The target is an archaeal lipoate–protein ligase.

Target sequence: MDSIVKKQFKVAGGKLLKASFSVDEGKLKDVKITGDFFLYPEEAIEGLILSLNDIEFEESIIEKAVSVYLKDNNAEFVGASPNDVAKLFTQEVEDSK

Starting minibinder sequence: GKEEAELAIKIYNGMLPKHKRIVDKVIERAKSPEDALDIAKEVVREEFGEEEDYPAYENPNTIADVAKELVKLR

Modelled complex:
């Protein structure tokens, strides 16, 4: 059982995204996302977060998973992008230090 | 502009009822769009308490962005 990882990522324009997750055998587990963003409709947020569980911990795979979820569920991100979410999870060090 | 207002209405209509209620309280209390952030901080604190990490639709900045556009329409 892997330790919980907490990350944050500041999107261009000042929005702050945060994530909590673990990585087990290269795959995301126990994913949570918080922060200052819009996902329309709101009911799609829970499903998006759930859809990231059990996918590989790799930037391009995470970005694709977010993009596919948005398309399949007719959902829209405002103030953040699939790339921002991928970077949130996979970045090594927050630049604000 | 009208595009920001249209987006705010769309987002509001897509929110869960509990979070629409939060926006409604901000709109009711705000005297102008410029008050929205300060009012949103008060309302969120009253409803959810002080938090380090807010979910998107419980984050005062998110709430304020929607509310300020709706206040302009009143």
């Amino acid at each position: 059982m892997d330790s919980i990882v907490k990350k944050q990522f500041k999107v261009a324009g000042g929005k702050l995204l945060k994530a909590s997750f673990s990585v087990d055998e290269g795959k995301l587990k126990d994913v949570k996302i918080t922060g200052d963003f819009f996902l329309y409709p709101e009911e799609a947020i829970e499903g998006l977060i759930l859809s990231l569980n059990d996918i590989e911990f790799e930037e391009s795979i995470i970005e694709k998973a977010v993009s596919v979820y948005l398309k399949d569920n007719n959902a829209e991100f405002v103030g953040a992008s699939p790339n921002d979410v991928a970077k949130l999870f996979t970045q090594e060090v927050e630049d604000s230090k | 502009g009208k595009e920001e207002a249209e987006l705010a209405i769309k987002i509001y209509n897509g929110m869960l009822p509990k979070h629409k209620r939060i926006v409604d309280k901000v709109i009711e209390r705000a005297k102008s769009p410029e008050d929205a952030l300060d009012i949103a901080k008060e309302v969120v604190r009253e409803e959810f308490g002080e938090e380090e990490d807010y979910p998107a639709y419980e984050n005062p900045n998110t709430i304020a962005d929607v509310a300020k556009e709706l206040v302009k329409l009143r």

The structures and binding outcomes described here all come from computational prediction, not from measurement.

The first design combines two binder loop mutations, p.Leu16Phe and p.Ala56Pro, and is expected to leave affinity essentially unchanged. Phe16 keeps the backbone hydrogen bond and packing with target Glu42 and also reaches target Glu43. Pro56 adds target Ile45 to the existing contact with target Phe37. The extra contacts bring no net benefit, and the starting sequence remains the current lead.

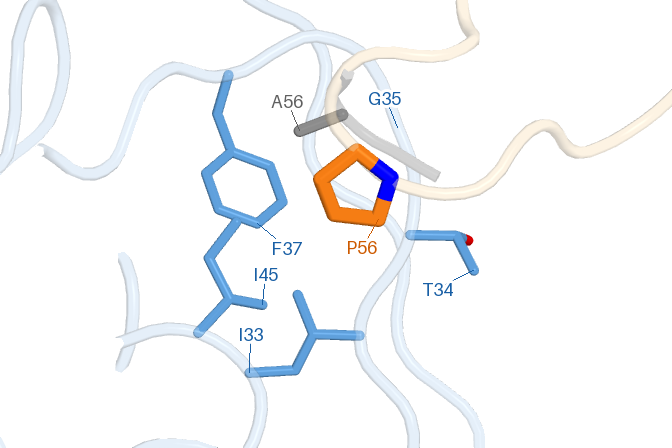
The p.Ala56Pro mutation near target Phe37 and Ile45, with the old side chain gray, the new one orange and target residues blue. Only one of the repeated predictions is pictured each time, with dashes for its possible hydrogen bonds; the text counts only contacts that most of the models share.

Introducing p.Lys10Ile in helix 1 and p.Thr62Asn in helix 4 is expected to enhance affinity greatly. Ile10 gives up a salt bridge with target Glu76 but still rests against target Tyr40, now joined by binder Leu7 and Ile11. Asn62 trades threonine's hydrogen bond with target Asp36 for one to the backbone of target Phe37, while staying against target Phe38. A hydrophobic cluster and a well-placed amide plausibly outweigh the lost contacts, although neither mutation can be credited alone. This design becomes the current lead.

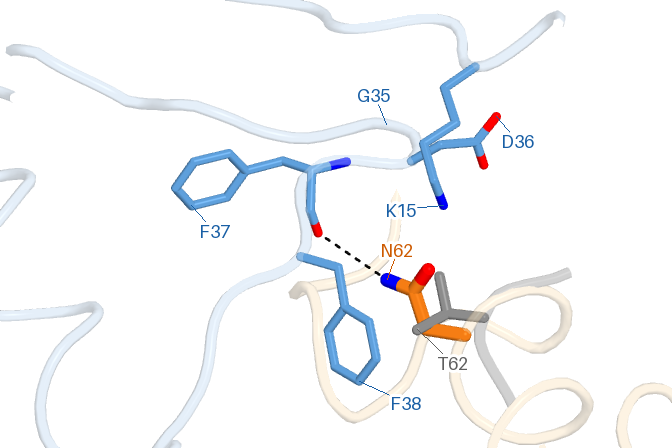
The p.Thr62Asn mutation beside target Asp36, Phe37 and Phe38.

Together, p.Ile11Val, p.Ala56Ser and p.Asn62Gln are expected to reduce affinity sharply. The smaller Val11 still touches target Phe38 but loses target Tyr40. The longer Gln62 hydrogen-bonds to target Lys15 instead of the target Phe37 backbone. Ser56 picks up a bond to that backbone, which apparently does not compensate.

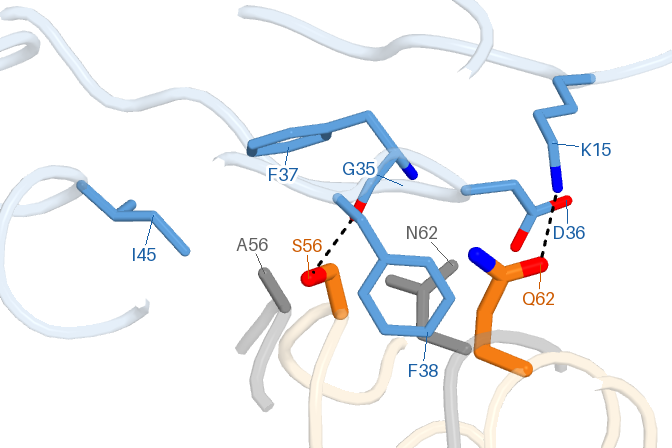
The p.Asn62Gln and p.Ala56Ser mutations with target Lys15, Asp36, Phe37 and Phe38.

A large reduction in affinity is expected from p.Ile11Leu with p.Tyr54Gln. Leu11 retains both aromatic partners, target Phe38 and Tyr40, and binder loop position 54 only grazes the target with either side chain. Nearby, binder Leu7 shifts from target Tyr40 to Val78, and binder Ala56 loses target Phe38. Packing may be subtly disturbed, but the contacts offer no clear explanation.

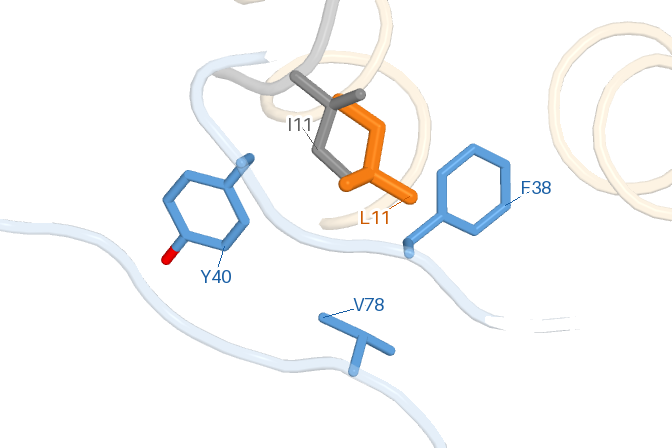
The p.Ile11Leu mutation among target Phe38, Tyr40 and Val78.

On its own, p.Gly14His in helix 1 is expected to reduce affinity. The glycine lies just within reach of target Glu42, whereas histidine packs against target Pro41. Despite the new contact, a bulky ring may fit poorly this close to the target.

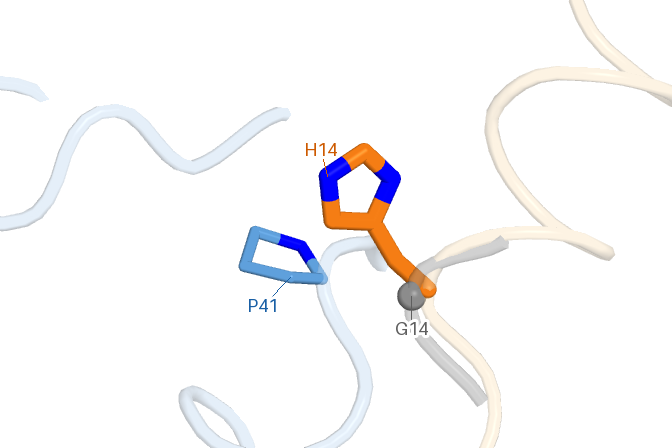
The p.Gly14His mutation next to target Pro41.

The pair p.Leu7Ile and p.Tyr57Ala is expected to reduce affinity substantially. From its loop, binder Tyr57 lies against target Phe38, Glu42 and Ile45 and hydrogen-bonds to the backbone of target Leu39. Alanine can supply neither that bond nor the reach to Ile45. Ile7 also leaves target Tyr40, and binder Val66 loses target Phe38, so the damage may have several sources.

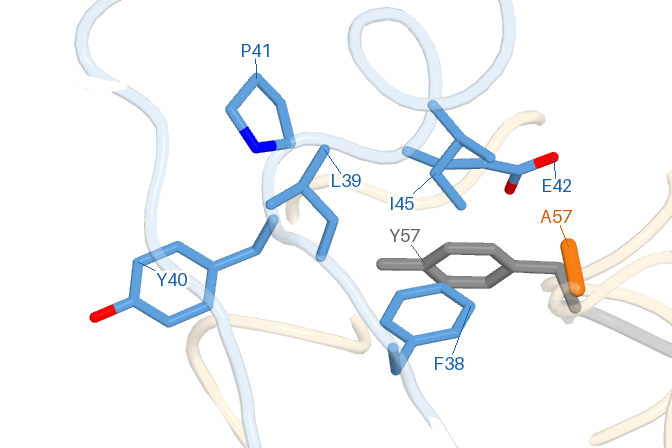
The p.Tyr57Ala mutation with target Phe38, Leu39, Glu42 and Ile45.

With p.Met15Leu, affinity is expected to fall steeply. The model no longer places the binder on the target with confidence. Binder Met15, a loop residue, only brushes target Glu42, so its contacts do not explain the result; it may instead support the binder's own shape.

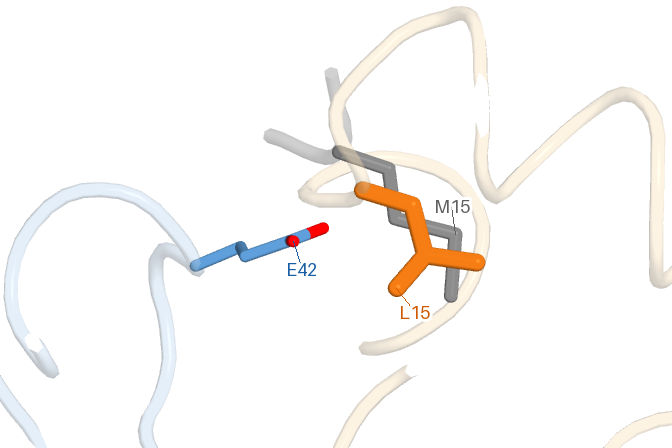
The p.Met15Leu mutation near target Glu42.

Combining p.Tyr57Trp with p.Asp65Gly is expected to reduce affinity severely, and no reliable bound arrangement emerges. Tryptophan is larger than tyrosine and lacks a hydroxyl, so it may not reproduce the bond to the target Leu39 backbone. Binder Asp65 has only marginal contact with target Lys15, but glycine could destabilize helix 4.

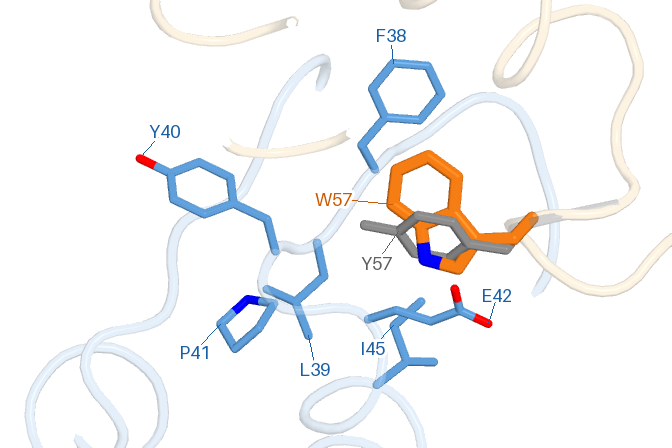
The p.Tyr57Trp mutation with target Phe38, Leu39, Glu42 and Ile45.

The single mutation p.Leu16Tyr is expected to enhance affinity, and it is carried forward into the current lead. Tyr16 preserves the backbone hydrogen bond and packing with target Glu42 and extends over target Glu43. Phenylalanine made the same contacts without a net gain, though alongside p.Ala56Pro and in an earlier background. Tyrosine's more polar ring may suit this acidic surface, but no additional hydrogen bond is seen.

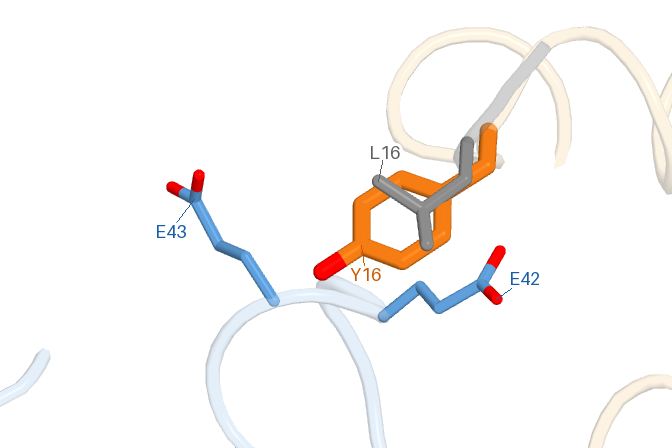
The p.Leu16Tyr mutation beside target Glu42 and Glu43.

A design carrying p.Leu7Glu, p.Met15Arg and p.Asn59Ser is expected to reduce affinity greatly. Its position on the target is uncertain, so new contacts cannot be read. In the current lead, binder Leu7 packs against target Tyr40 and binder Asn59 hydrogen-bonds to the backbone of target Gly35, which serine may be too short to reach. Losing Met15, already costly in isolation, is another plausible cause.

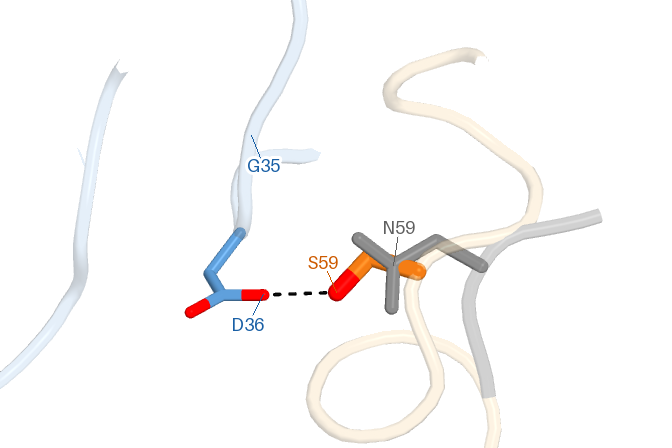
The p.Asn59Ser mutation near target Gly35 and Asp36.

Affinity is expected to drop markedly with p.Tyr57Glu and p.Asn61Gln. Glu57 loses target Phe38 and the bond to the target Leu39 backbone, and it brings a negative charge close to target Glu42, where repulsion is likely. In helix 4, Gln61 still touches target Asp36 but no longer forms asparagine's hydrogen bond with it.

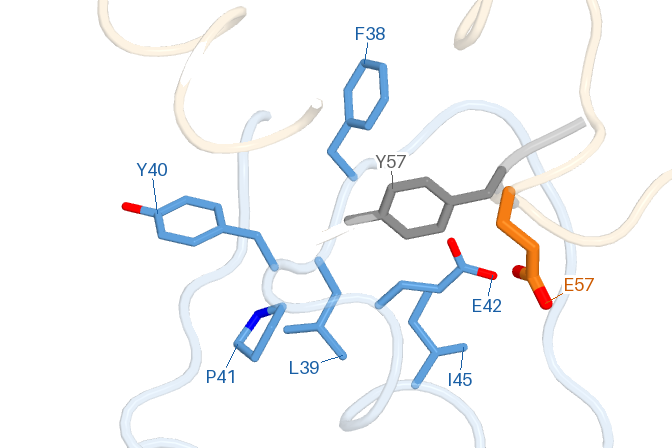
The p.Tyr57Glu mutation with target Phe38, Leu39, Glu42 and Ile45.

The combination of p.Gly1Ser, p.Leu7Glu and p.Asp65Tyr is expected to enhance affinity and becomes the current lead. Glu7 keeps the packing against target Tyr40 and adds a hydrogen bond, as suits a ring bearing a hydroxyl. Tyr65 replaces a marginal contact with target Lys15 by packing against the hydrophobic target Val78. Binder position 1 makes no persistent contact either way. The individual contributions are unresolved, but Glu7 is evidently tolerated here, which points toward its companion mutations as the cause of the earlier loss.

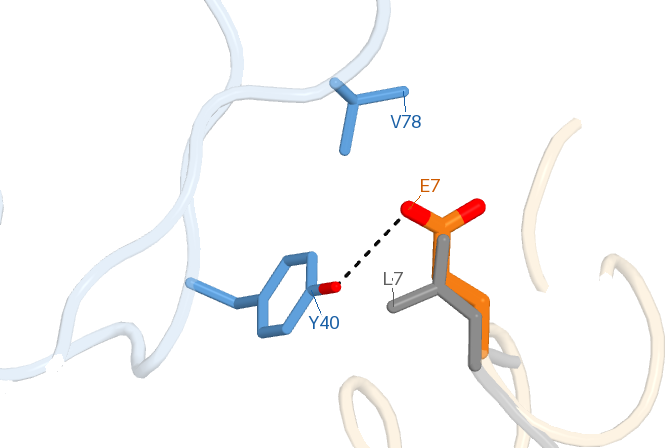
The p.Leu7Glu mutation with target Tyr40 and Val78.

The neighboring loop mutations p.Ala56Lys and p.Tyr57Ile are expected to reduce affinity drastically. No dependable complex is predicted. Lysine puts a long, charged chain where alanine sits against target Phe37, and isoleucine removes the ring and hydroxyl at position 57. Either could disrupt this part of the interface.

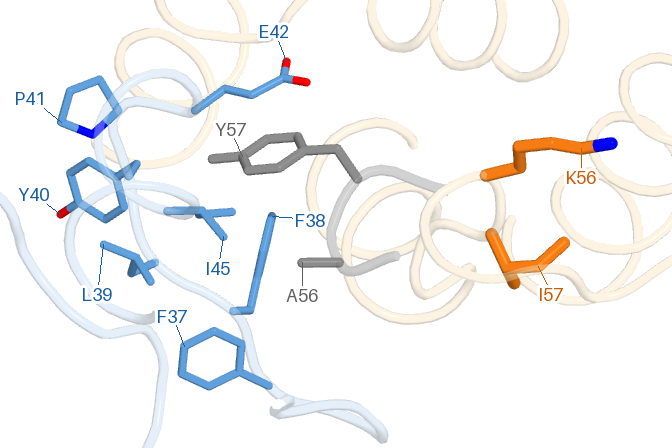
The p.Tyr57Ile and p.Ala56Lys mutations, overlaid on the earlier design's pose, with target Phe37, Phe38, Leu39, Glu42 and Ile45.

Pairing p.Asn59Phe with p.Asn61Ser is expected to reduce affinity considerably. Phe59 lies against target Gly35 but has no side-chain group to bond with its backbone, while the short Ser61 scarcely reaches target Asp36. The loss of these hydrogen bonds suggests that this target loop favors polar partners of the proper length.

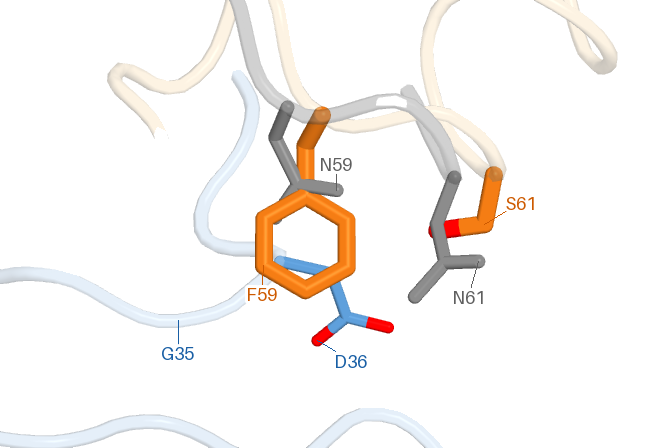
The p.Asn59Phe and p.Asn61Ser mutations beside target Gly35 and Asp36.

For p.Glu7Arg with p.Tyr16Asn, the expected effect is reduced affinity. Arg7 packs against target Tyr40 without hydrogen-bonding to it. Asn16 keeps the backbone bond to target Glu42 but loses the packing against both target Glu42 and Glu43. Each mutation thus gives up an interaction that accompanied an earlier gain.

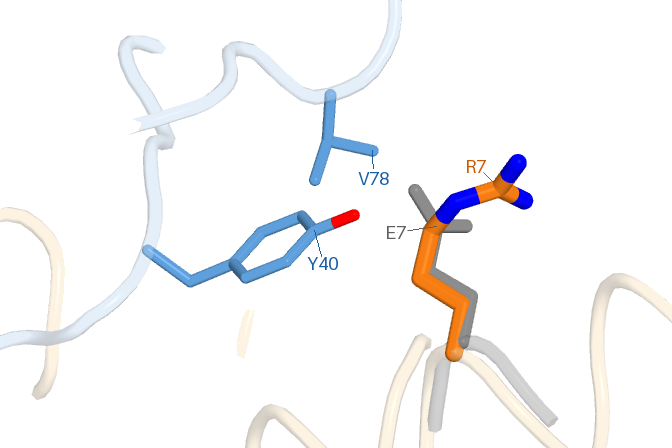
The p.Glu7Arg mutation with target Tyr40 and Val78.

Alone, p.Ala56Leu is expected to reduce affinity strongly. Leucine touches more of the target, adding Thr34, Gly35 and Ile45 to Phe37. Elsewhere, however, binder Glu7 loses target Tyr40 and binder Tyr65 loses target Val78. The larger side chain seems to shift the binder at the expense of more distant contacts.

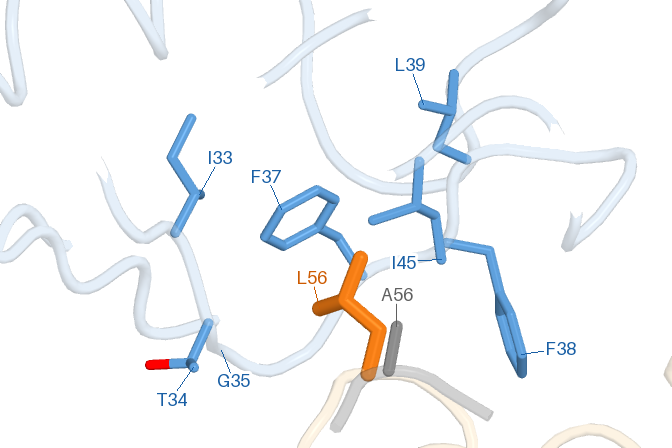
The p.Ala56Leu mutation among target Thr34, Gly35, Phe37 and Ile45.

Making p.Glu7Leu, p.Ile11Thr and p.Asn62Leu together is expected to reduce affinity greatly, leaving the binding mode unresolved. Leucines cannot form the side-chain hydrogen bonds that binder Glu7 and Asn62 make to target Tyr40 and the target Phe37 backbone. Threonine also places a polar group against target Phe38 and Tyr40. Since earlier leads carried Leu7, the other two mutations are the likelier causes.

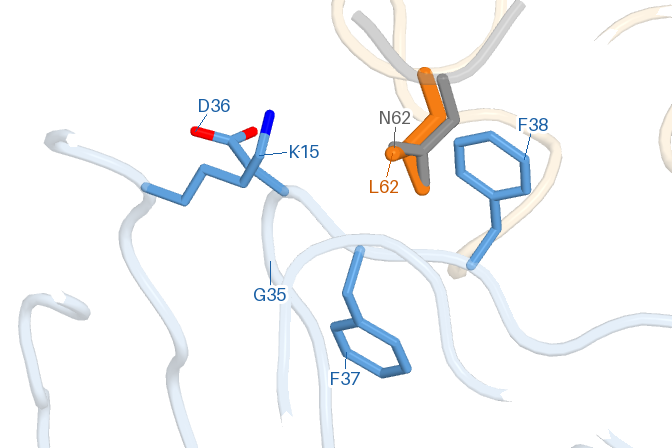
The p.Asn62Leu mutation beside target Asp36, Phe37 and Phe38.

The best design overall carries p.Gly1Ser, p.Leu7Glu, p.Lys10Ile, p.Leu16Tyr, p.Thr62Asn and p.Asp65Tyr. Its interface is confidently modelled, and its expected affinity is far higher than that of the starting binder.

Its sequence is: SKEEAEEAIIIYNGMYPKHKRIVDKVIERAKSPEDALDIAKEVVREEFGEEEDYPAYENPNNIAYVAKELVKLR

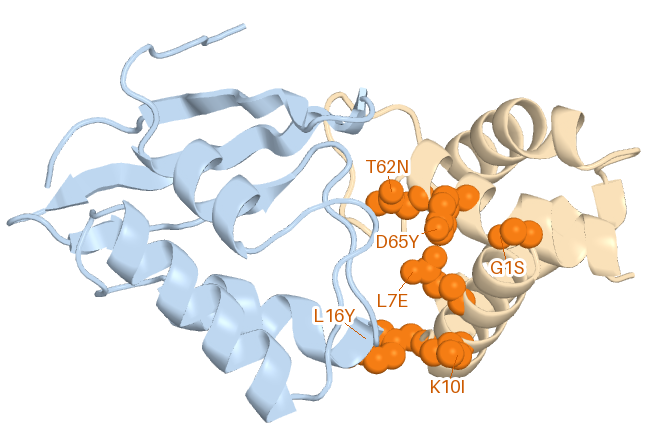
The whole final complex, with the target pale blue, the binder pale orange and side chains that differ from the start shown as orange spheres.

For this target, the predictions favor hydrophobic cover for its Phe38 and Tyr40, supplied by binder Ile10, Ile11 and Val66, with binder Glu7 hydrogen-bonding to Tyr40 and binder Tyr65 covering target Val78. They favor tyrosine at binder position 57, where it combines packing with a bond to the target Leu39 backbone, and at position 16, over target Glu42 and Glu43. The target loop from Gly35 to Phe37 is best met by asparagines at binder positions 59, 61 and 62, although these preferences come from combined mutations. Binder His19 and Asp53, never varied, provide polar contacts to target Glu42 and Lys18, respectively.

The predictions disfavor bulky residues at binder positions 14 and 56, replacement of binder Met15, Ile11 or Tyr57, and probably a negative charge at position 57 beside target Glu42. Across these designs, they favor side chains that fit closely and preserve hydrogen bonds over those that merely touch more of the target.